# Editing a minibinder against molybdopterin-guanine dinucleotide biosynthesis protein B

The target was molybdopterin-guanine dinucleotide biosynthesis protein B from Fretibacterium, or possibly one domain of it. Its site combined nonpolar and charged helix surfaces, an acidic loop and proline-containing stretches near both chain ends.

Target sequence: MRPAIPGPPTVCICGHKKSGKTLLVTRLVRHLSDLGLAVGTIKHDGHDFDLDREGTDSWRHRAAGARASAVFSSKRWALFRDGEPALGTILASMADMDLILVEGLKGSAWPKIVVYGEGERPEAAEPILAVVSREPVELPYPRFRPDEVEAIAARIRSGIRDCP

Starting binder, 92 residues: GYAAIFDALSYEKKEALLARILALMERNVKGLSERKRELFRARKENYERLLGSGNPDALDWLFASLYIFHERVFGSDERVRREFARIVEEAQ

Predicted structure:
């Protein structure tokens, strides 16, 4: 299903904890950025988190009870908000990216790369573009080894192109 | 489909085709909503950087990005769709 409002192509990198999915996302970002793409990432974290360093001014604002806190300079900005986000709001803030890689969201409608860790058989909703595993798997999808970053990127490119 | 046509082109033909597709979008951006115009402007620098890169992989990615943008933004505009198809077919 195509989105009604245009946004960047989006692909999920899925797998269980310690599957190597974060390393793969990082390698893909480096590879694609080296080509000149503007790449965005989204990570679904099932636990509470804080990206701000303890003791910064913005951290202190939030520790005092601010429900939203923004910081900006001539080169970058950040916004932290309490509350469950609308995913569409996150995506709208990234509309100028060439590609978004999502770490997680195995149940979403976006195309997925599924990373298999040792002894794991994670399930993800279709569409599935490929599986990534150190060992062969008997599944009806292209399979790549974790270090085949260029080939994985090329599969992502063809997958999003075929399903615009 | 268009992907197969593009993949078969030489580098020089890919570059020329992508330039024509980008120009088509630029000619038709004024007919878009303000939000869609802003989106195109925000992405255009990336498109131009990829086009000017001298890297075949970057051109392949640029095609994917432009095709997806065209389908999602101009997909209901039959005139633009026909012109897009003509441009791709002429590149063969």
């Amino acid at each position: 299903m195509r989105p009604a409002i245009p946004g960047p192509p989006t692909v999920c990198i899925c797998g269980h904890k310690k599957s190597g999915k974060t390393l793969l996302v990082t390698r893909l970002v480096r590879h694609l950025s080296d080509l000149g793409l503007a790449v965005g990432t989204i990570k679904h974290d099932g636990h509470d988190f804080d990206l701000d360093r303890e003791g910064t001014d913005s951290w202190r604002h939030r520790a005092a009870g601010a429900r939203a806190s923004a910081v900006f300079s001539s080169k970058r900005w950040a916004l932290f908000r309490d509350g469950e986000p609308a995913l569409g709001t996150i995506l709208a803030s990234m509309a100028d990216m060439d590609l978004i890689l999502v770490e997680g969201l195995k149940g979403s409608a976006w195309p997925k790369i599924v990373v298999y860790g040792e002894g794991e058989r994670p399930e993800a909703a279709e569409p599935i573009l490929a599986v990534v595993s150190r060992e062969p798997v008997e599944l009806p999808y292209p399979r790549f080894r974790p270090d085949e970053v260029e080939a994985i990127a090329a599969r992502i490119r063809s997958g999003i192109r075929d399903c615009p | 489909g268009y992907a197969a046509i593009f993949d078969a082109l030489s580098y020089e033909k890919k570059e020329a085709l992508l330039a024509r597709i980008l120009a088509l979008m630029e000619r038709n951006v004024k007919g878009l909503s303000e939000r869609k115009r802003e989106l195109f402007r925000a992405r255009k620098e990336n498109y131009e950087r990829l086009l000017g890169s001298g890297n075949p992989d970057a051109l392949d990615w640029l095609f994917a990005s432009l095709y997806i943008f065209h389908e999602r933004v101009f997909g209901s505009d039959e005139r633009v769709r026909r012109e897009f198809a003509r441009i791709v077919e002429e590149a063969q």

All structures and outcomes came from computational prediction, with nothing measured in a laboratory. Each mutant was built on and compared with the reference, the best design so far.

## R43Y/F63V

In binder helix 3, Arg43 touched target Asp96 and hydrogen-bonded to the Met97 backbone. In helix 4, Phe63 lay against target Arg161. The pair of edits was predicted to be severely damaging. No reliable binding arrangement emerged, so contacts could not show which edit was responsible.

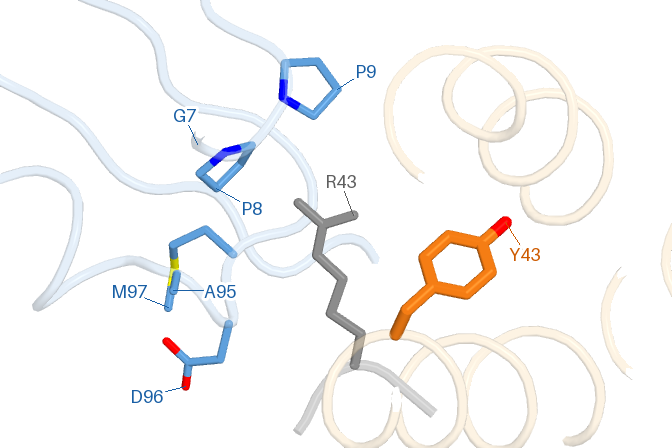
R43Y near target Ala95, Asp96 and Met97, with the old side chain gray, the new one orange and target residues blue. Here and below, any dashes link polar atoms that lie close in one sampled model; the description keeps to bonds found in a majority of the models.

## R43S

This edit alone shortened binder Arg43, which reached target Asp96 and Met97. The modelled interaction got weaker. Serine only grazed Asp96 and lacked the backbone hydrogen bond. Other helix 3 residues gained contacts, but binder Ile68 and Glu71 left target Pro164. Position 43 probably needed a hydrogen-bond donor long enough to reach the loop.

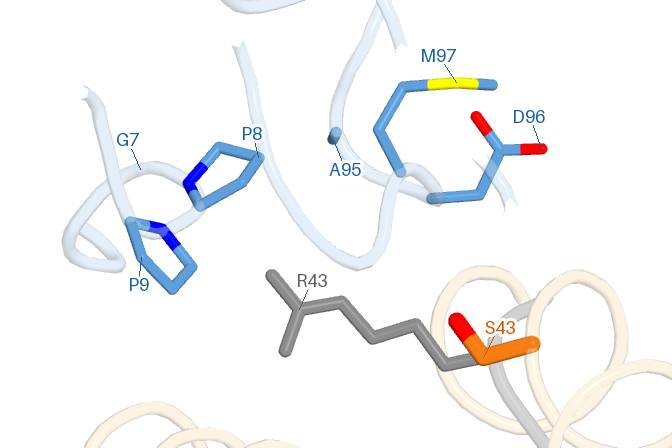
R43S beside target Ala95, Asp96 and Met97.

## R43M/L50N/N55K/F63Q

Binder Arg43 met the acidic loop, Leu50 touched target Gly36 and Leu37, Asn55 brushed target Leu35, and Phe63 met target Arg161. The modelled interaction became far weaker, and the binder could not be placed with confidence. Methionine has length but lacks arginine's charge and donors, one possible cause among the four edits.

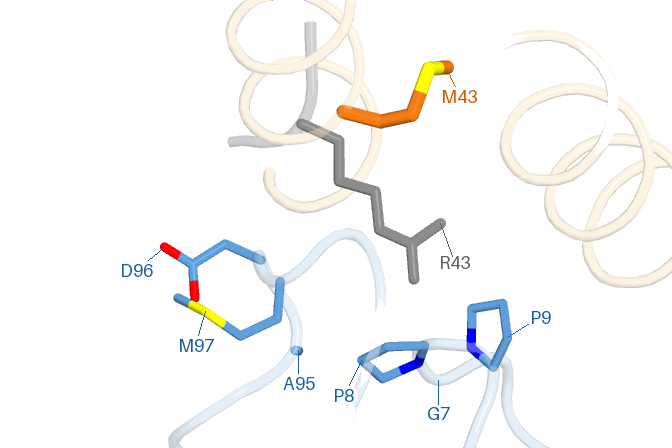
R43M laid onto the reference pose, near target Asp96 and Met97.

## A64V/I68Y

On binder helix 4, Ala64 touched target Arg161, while Ile68 rested against target Pro9, Ile160 and Pro164. Enlarging both was predicted to be advantageous, and this mutant became the reference.

Val64 now reached target Arg157 and Ile160 as well. Tyr68 kept isoleucine's partners, added target Pro8 and hydrogen-bonded to the Cys163 backbone. Nearby, binder Ser65 gained a hydrogen bond to target Asp98. Aromatic rings sit well against prolines, so fuller packing plausibly helped, although neither edit was tested alone.

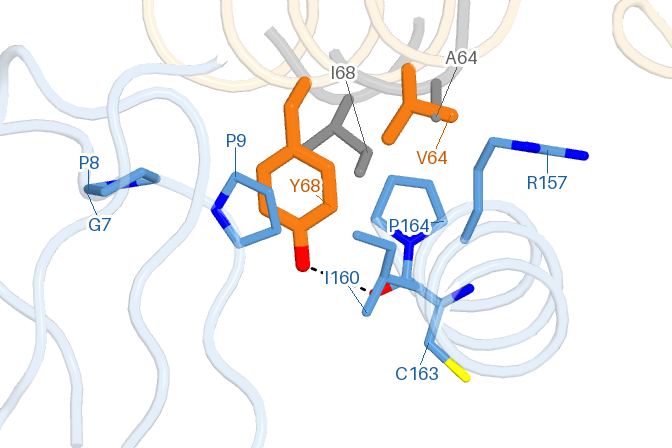
A64V and I68Y among target Pro8, Pro9, Arg157, Ile160, Cys163 and Pro164.

## K36M/L39V/D60R/Y67A

Binder Lys36 skimmed target Pro6, and Leu39 touched target Pro6, Ala95 and Asp96. Binder Asp60 formed a salt bridge with target Arg157, and Tyr67 met target Pro164. The edits were predicted to be tolerated, and the reference stayed.

Met36 and Val39 both reached target Ile5, whereas Ala67 had no steady partner and Arg60 put a positive charge beside Arg157. Either gains offset losses or the old contacts mattered little.

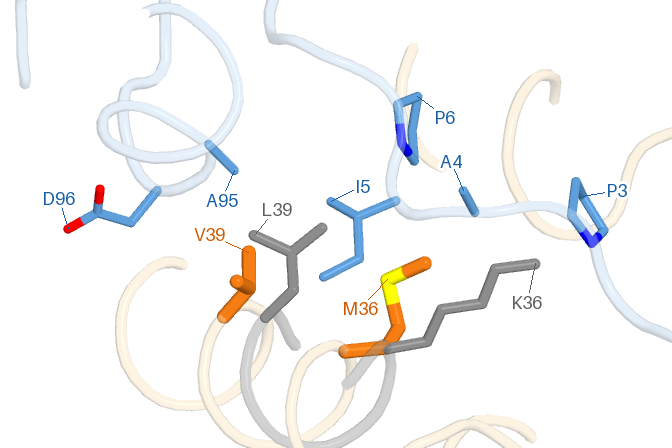
L39V and K36M near target Ile5, Pro6, Ala95 and Asp96.

## R43S/W61M

Binder Arg43 bonded to the backbone of target Ala95 and Met97. Binder Trp61 filled a pocket lined by target Leu32, Leu37, Leu99, Ile156, Arg157 and Ile160. Replacing both made the modelled interaction much weaker, leaving no dependable structure. R43S had already hurt the starting design, and removing the large indole ring probably added to the cost.

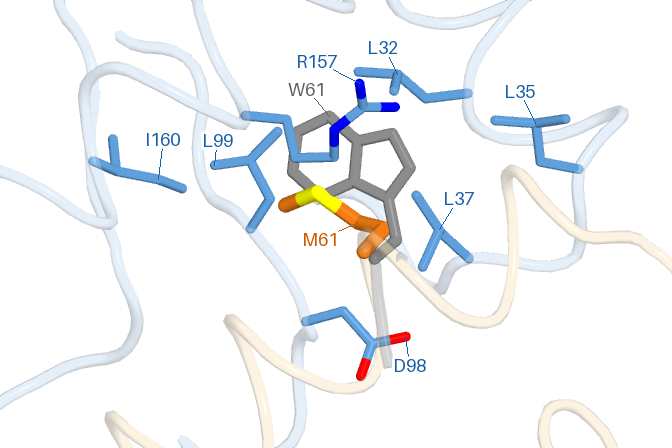
W61M among target Leu32, Leu37, Leu99, Arg157 and Ile160.

## D57Q/S65H

On binder helix 4, Asp57 touched target Leu35 and Ser65 hydrogen-bonded to target Asp98. This mutant was predicted to be damaging. Yet Gln57 added a hydrogen bond to target Glu150, and His65 reached target Pro9 and the Asp98 backbone, while binder Leu39 lost target Asp96. The contacts did not readily explain the decline.

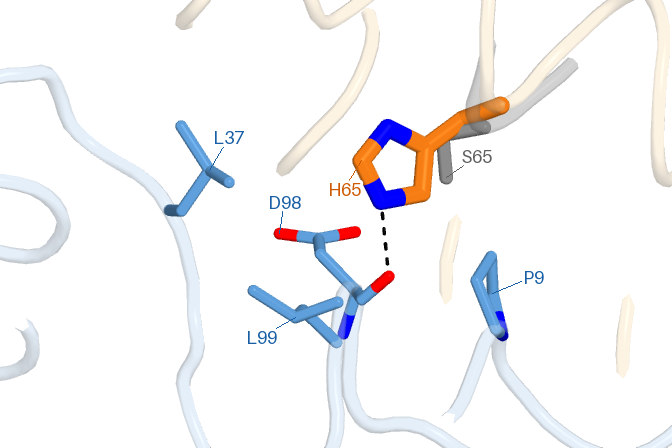
S65H beside target Pro9, Leu37, Asp98 and Leu99.

## R35K/R49K/V64L/S65D

Binder Arg35 touched target Ile5, and Arg49 bonded to the target Gly36 backbone. Val64 sat against target Arg157, Ile160 and Arg161, with Ser65 bonded to target Asp98. The predicted damage was large, and no trustworthy pose remained. Asp65 may have repelled Asp98, or leucine may have crowded position 64, but neither idea was tested separately.

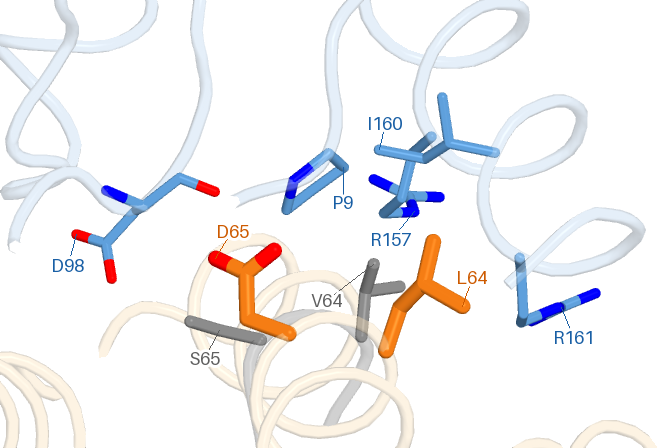
V64L and S65D laid onto the reference pose, near target Asp98, Arg157, Ile160 and Arg161.

## V64T/Y68R

Binder Val64 and Tyr68 together covered target Ile160 and the neighboring arginines and prolines. With both exchanged, the modelled interaction got far weaker.

Thr64 kept valine's partners. Arg68 bonded to the backbone of target Ile160 and Cys163 but lost Pro8 and Pro164, and binder Ser65 lost its bond to target Asp98. This patch seemed to favor nonpolar and aromatic surface over additional polar groups.

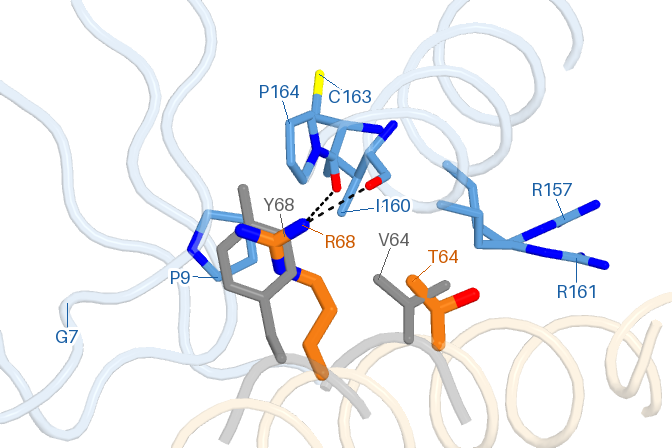
Y68R and V64T near target Pro9, Ile160, Cys163 and Pro164.

## R35M/R43M/A58G/Y68E

Binder Arg35 met target Ile5, Arg43 held the acidic loop, Ala58 lightly touched target Leu35, and Tyr68 lay against the target prolines. The combination was predicted to be highly damaging and gave no credible complex. Lost donors at 43, a helix-loosening glycine at 58 and a charge among the prolines could each have contributed.

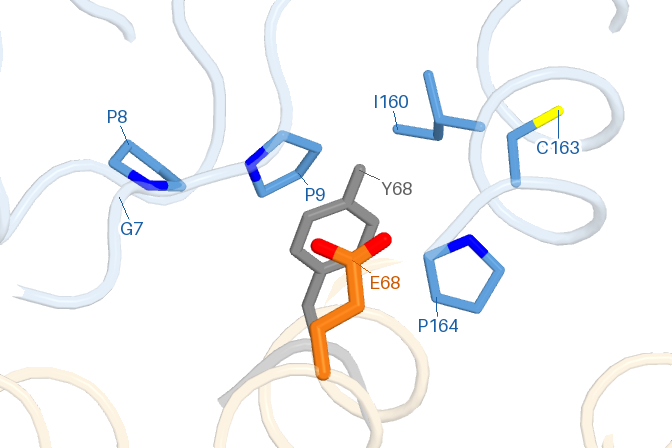
Y68E laid onto the reference pose, near target Pro8, Pro9, Ile160 and Pro164.

## N46R

Asn46, on binder helix 3, hydrogen-bonded to the backbone of target Asp96. With arginine there, the modelled interaction got stronger, and the edit was carried into the reference.

Arg46 preserved that bond, formed a salt bridge with target Asp98 and lay along Leu37 and Ala38. Its long chain and charged tip probably suited a spot where nonpolar residues bordered an acid. The gain belonged to this single edit, and came even though binder Arg35, Arg49 and Tyr68 gave up contacts.

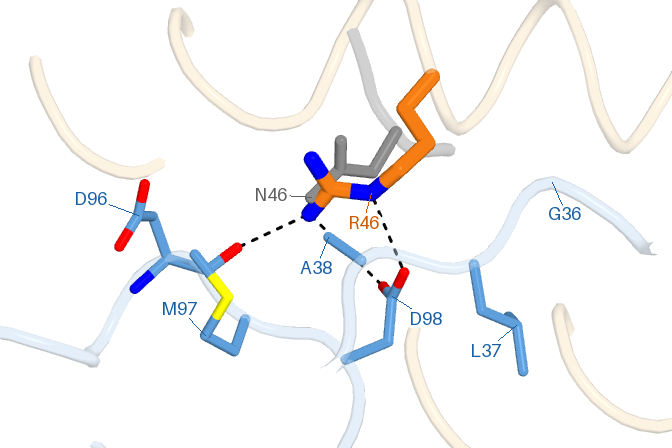
N46R beside target Leu37, Ala38, Asp96 and Asp98.

## L39Y/R46Q/A58L/E71D

Binder Leu39 touched target Ala95 and Asp96, and Ala58 grazed target Leu35. Binder Arg46 and Glu71 formed salt bridges with target Asp98 and Arg2, respectively. The modelled interaction weakened sharply.

Both bridges disappeared, although Gln46 still hydrogen-bonded to Asp98. Tyr39 reached the target Gly7 backbone, and Leu58 met target Leu35 and Leu37. Losing the charge at 46 was a plausible cause, though the added bulk may also have disturbed the fit.

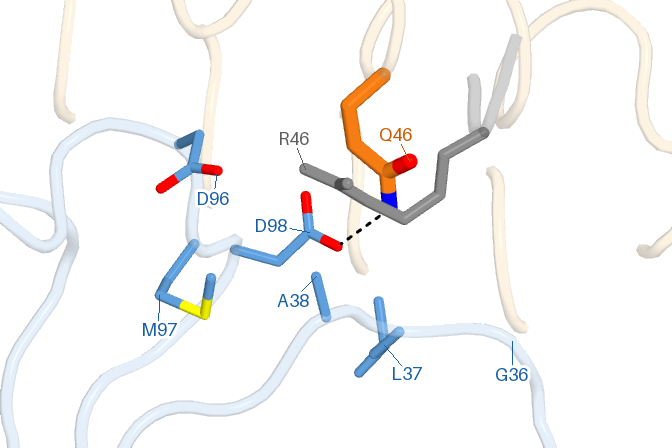
R46Q near target Leu37, Ala38, Asp96 and Asp98.

## D7N/L50N/S65I/R72K

Binder Asp7 paired with target Arg161, Leu50 touched target Gly36 and Leu37, Ser65 bonded to target Asp98, and Arg72 met target Pro6. The modelled interaction was essentially unchanged, so the reference stood.

Asn7 lost the salt bridge, Asn50 bonded to the Gly36 backbone, Ile65 touched Asp98 without a hydrogen bond, and Lys72 stayed against Pro6. These positions appeared adaptable, at least in combination.

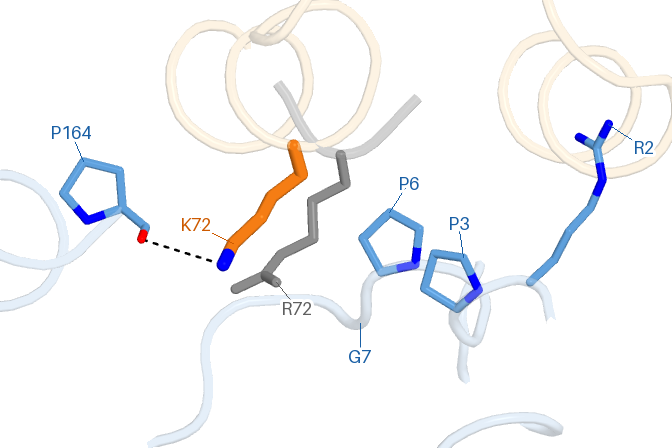
R72K near target Pro6, Gly7 and Pro164.

## L17A/K30P/Y47Q/W61M

Leu17 and Lys30, in binder helix 2, had no lasting target contacts, and Tyr47 only brushed target Asp98. Trp61 occupied the target's leucine-rich pocket. The edits were predicted to be damaging.

Met61 retained only target Leu37 and Arg157, suggesting an underfilled pocket. The other new residues stayed clear of the target, but could have affected the binder's fold, especially a proline within a helix.

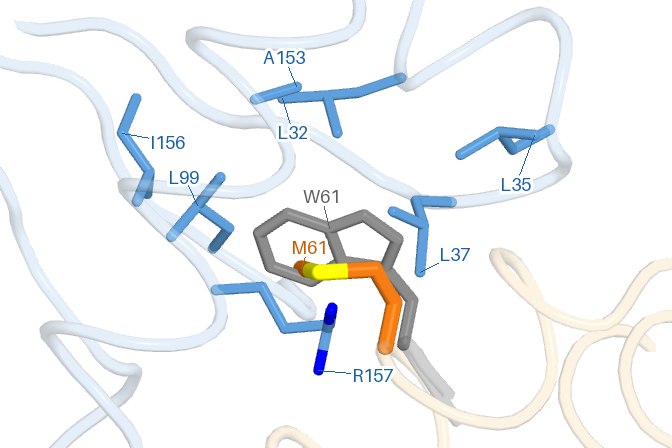
W61M among target Leu32, Leu37, Leu99, Ile156 and Arg157.

## R43K

Binder Arg43 touched target Asp96 and bonded to the Ala95 and Met97 backbone. Lysine was predicted to be tolerated, though it was not carried forward. It bonded to the backbone of target Asp96 and Met97 and formed a salt bridge with Asp98. Set beside the serine result, this suggested that a long, positive donor mattered more than arginine itself.

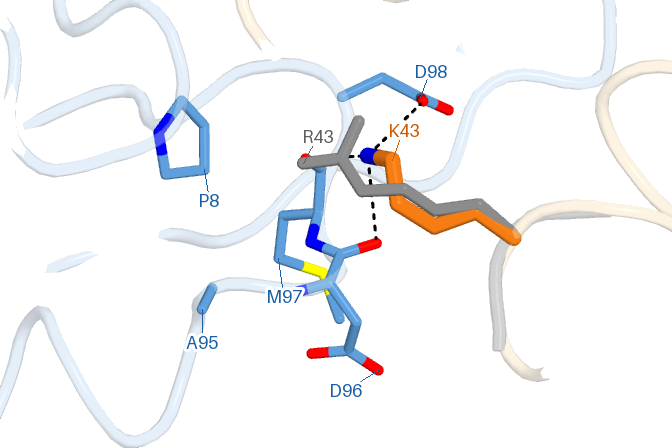
R43K beside target Ala95, Asp96, Met97 and Asp98.

## A3N/D57E/F63Y/R72N

Binder Ala3 and Phe63 both touched target Arg161, Asp57 met target Leu35, and Arg72 rested on target Pro6. Together, the edits were predicted to be advantageous, and the mutant became the reference.

Asn3 and Tyr63 stayed against Arg161. Glu57 hydrogen-bonded to target His31 despite approaching the like-charged Glu150, and Asn72 bonded to the target Gly7 backbone. These bonds may have supplied the gain, but no edit could be credited individually.

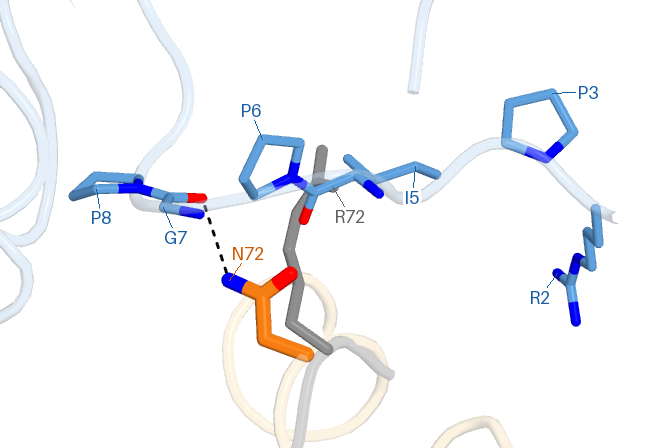
R72N near target Ile5, Pro6, Gly7 and Pro8.

## The design with A3N/N46R/D57E/F63Y/A64V/I68Y/R72N

That last reference was the best design overall, with a confidently predicted interface and a modelled interaction far stronger than at the start.

Final sequence: GYNAIFDALSYEKKEALLARILALMERNVKGLSERKRELFRARKERYERLLGSGNPEALDWLYVSLYYFHENVFGSDERVRREFARIVEEAQ

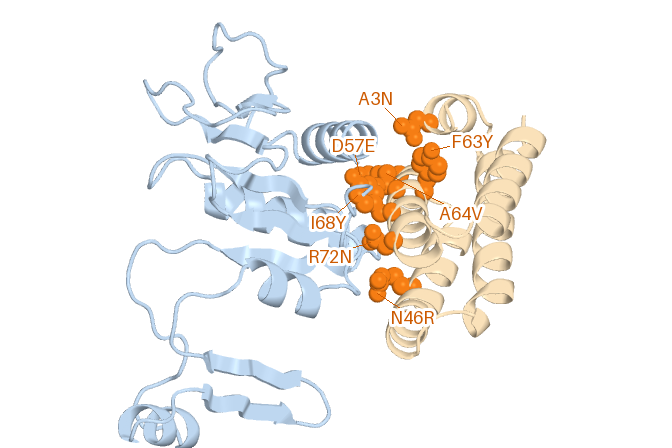
The whole final complex, with the target pale blue, the binder pale orange and side chains that differ from the start as orange spheres.

## What the predictions favored

Binder helices 3 and 4 carried most of the interface. On helix 3, the predictions favored long, positive side chains facing target Ala95 through Asp98: arginine or lysine at 43 and arginine at 46. These preferences had the clearest support, because single edits tested them.

On helix 4, combined edits pointed to tryptophan at 61 for the leucine-rich pocket, valine at 64 against target Ile160, and tyrosine at 68 among the prolines. Hydrogen-bonding residues at the edges, such as binder Glu57 and Asn72, possibly helped, while positions 7, 36, 60 and 67 accepted change within larger sets of edits.

The predictions argued against short or uncharged residues at 43 and 46, a smaller side chain at 61, a charge at 68 and, more tentatively, an acid at 65 facing target Asp98.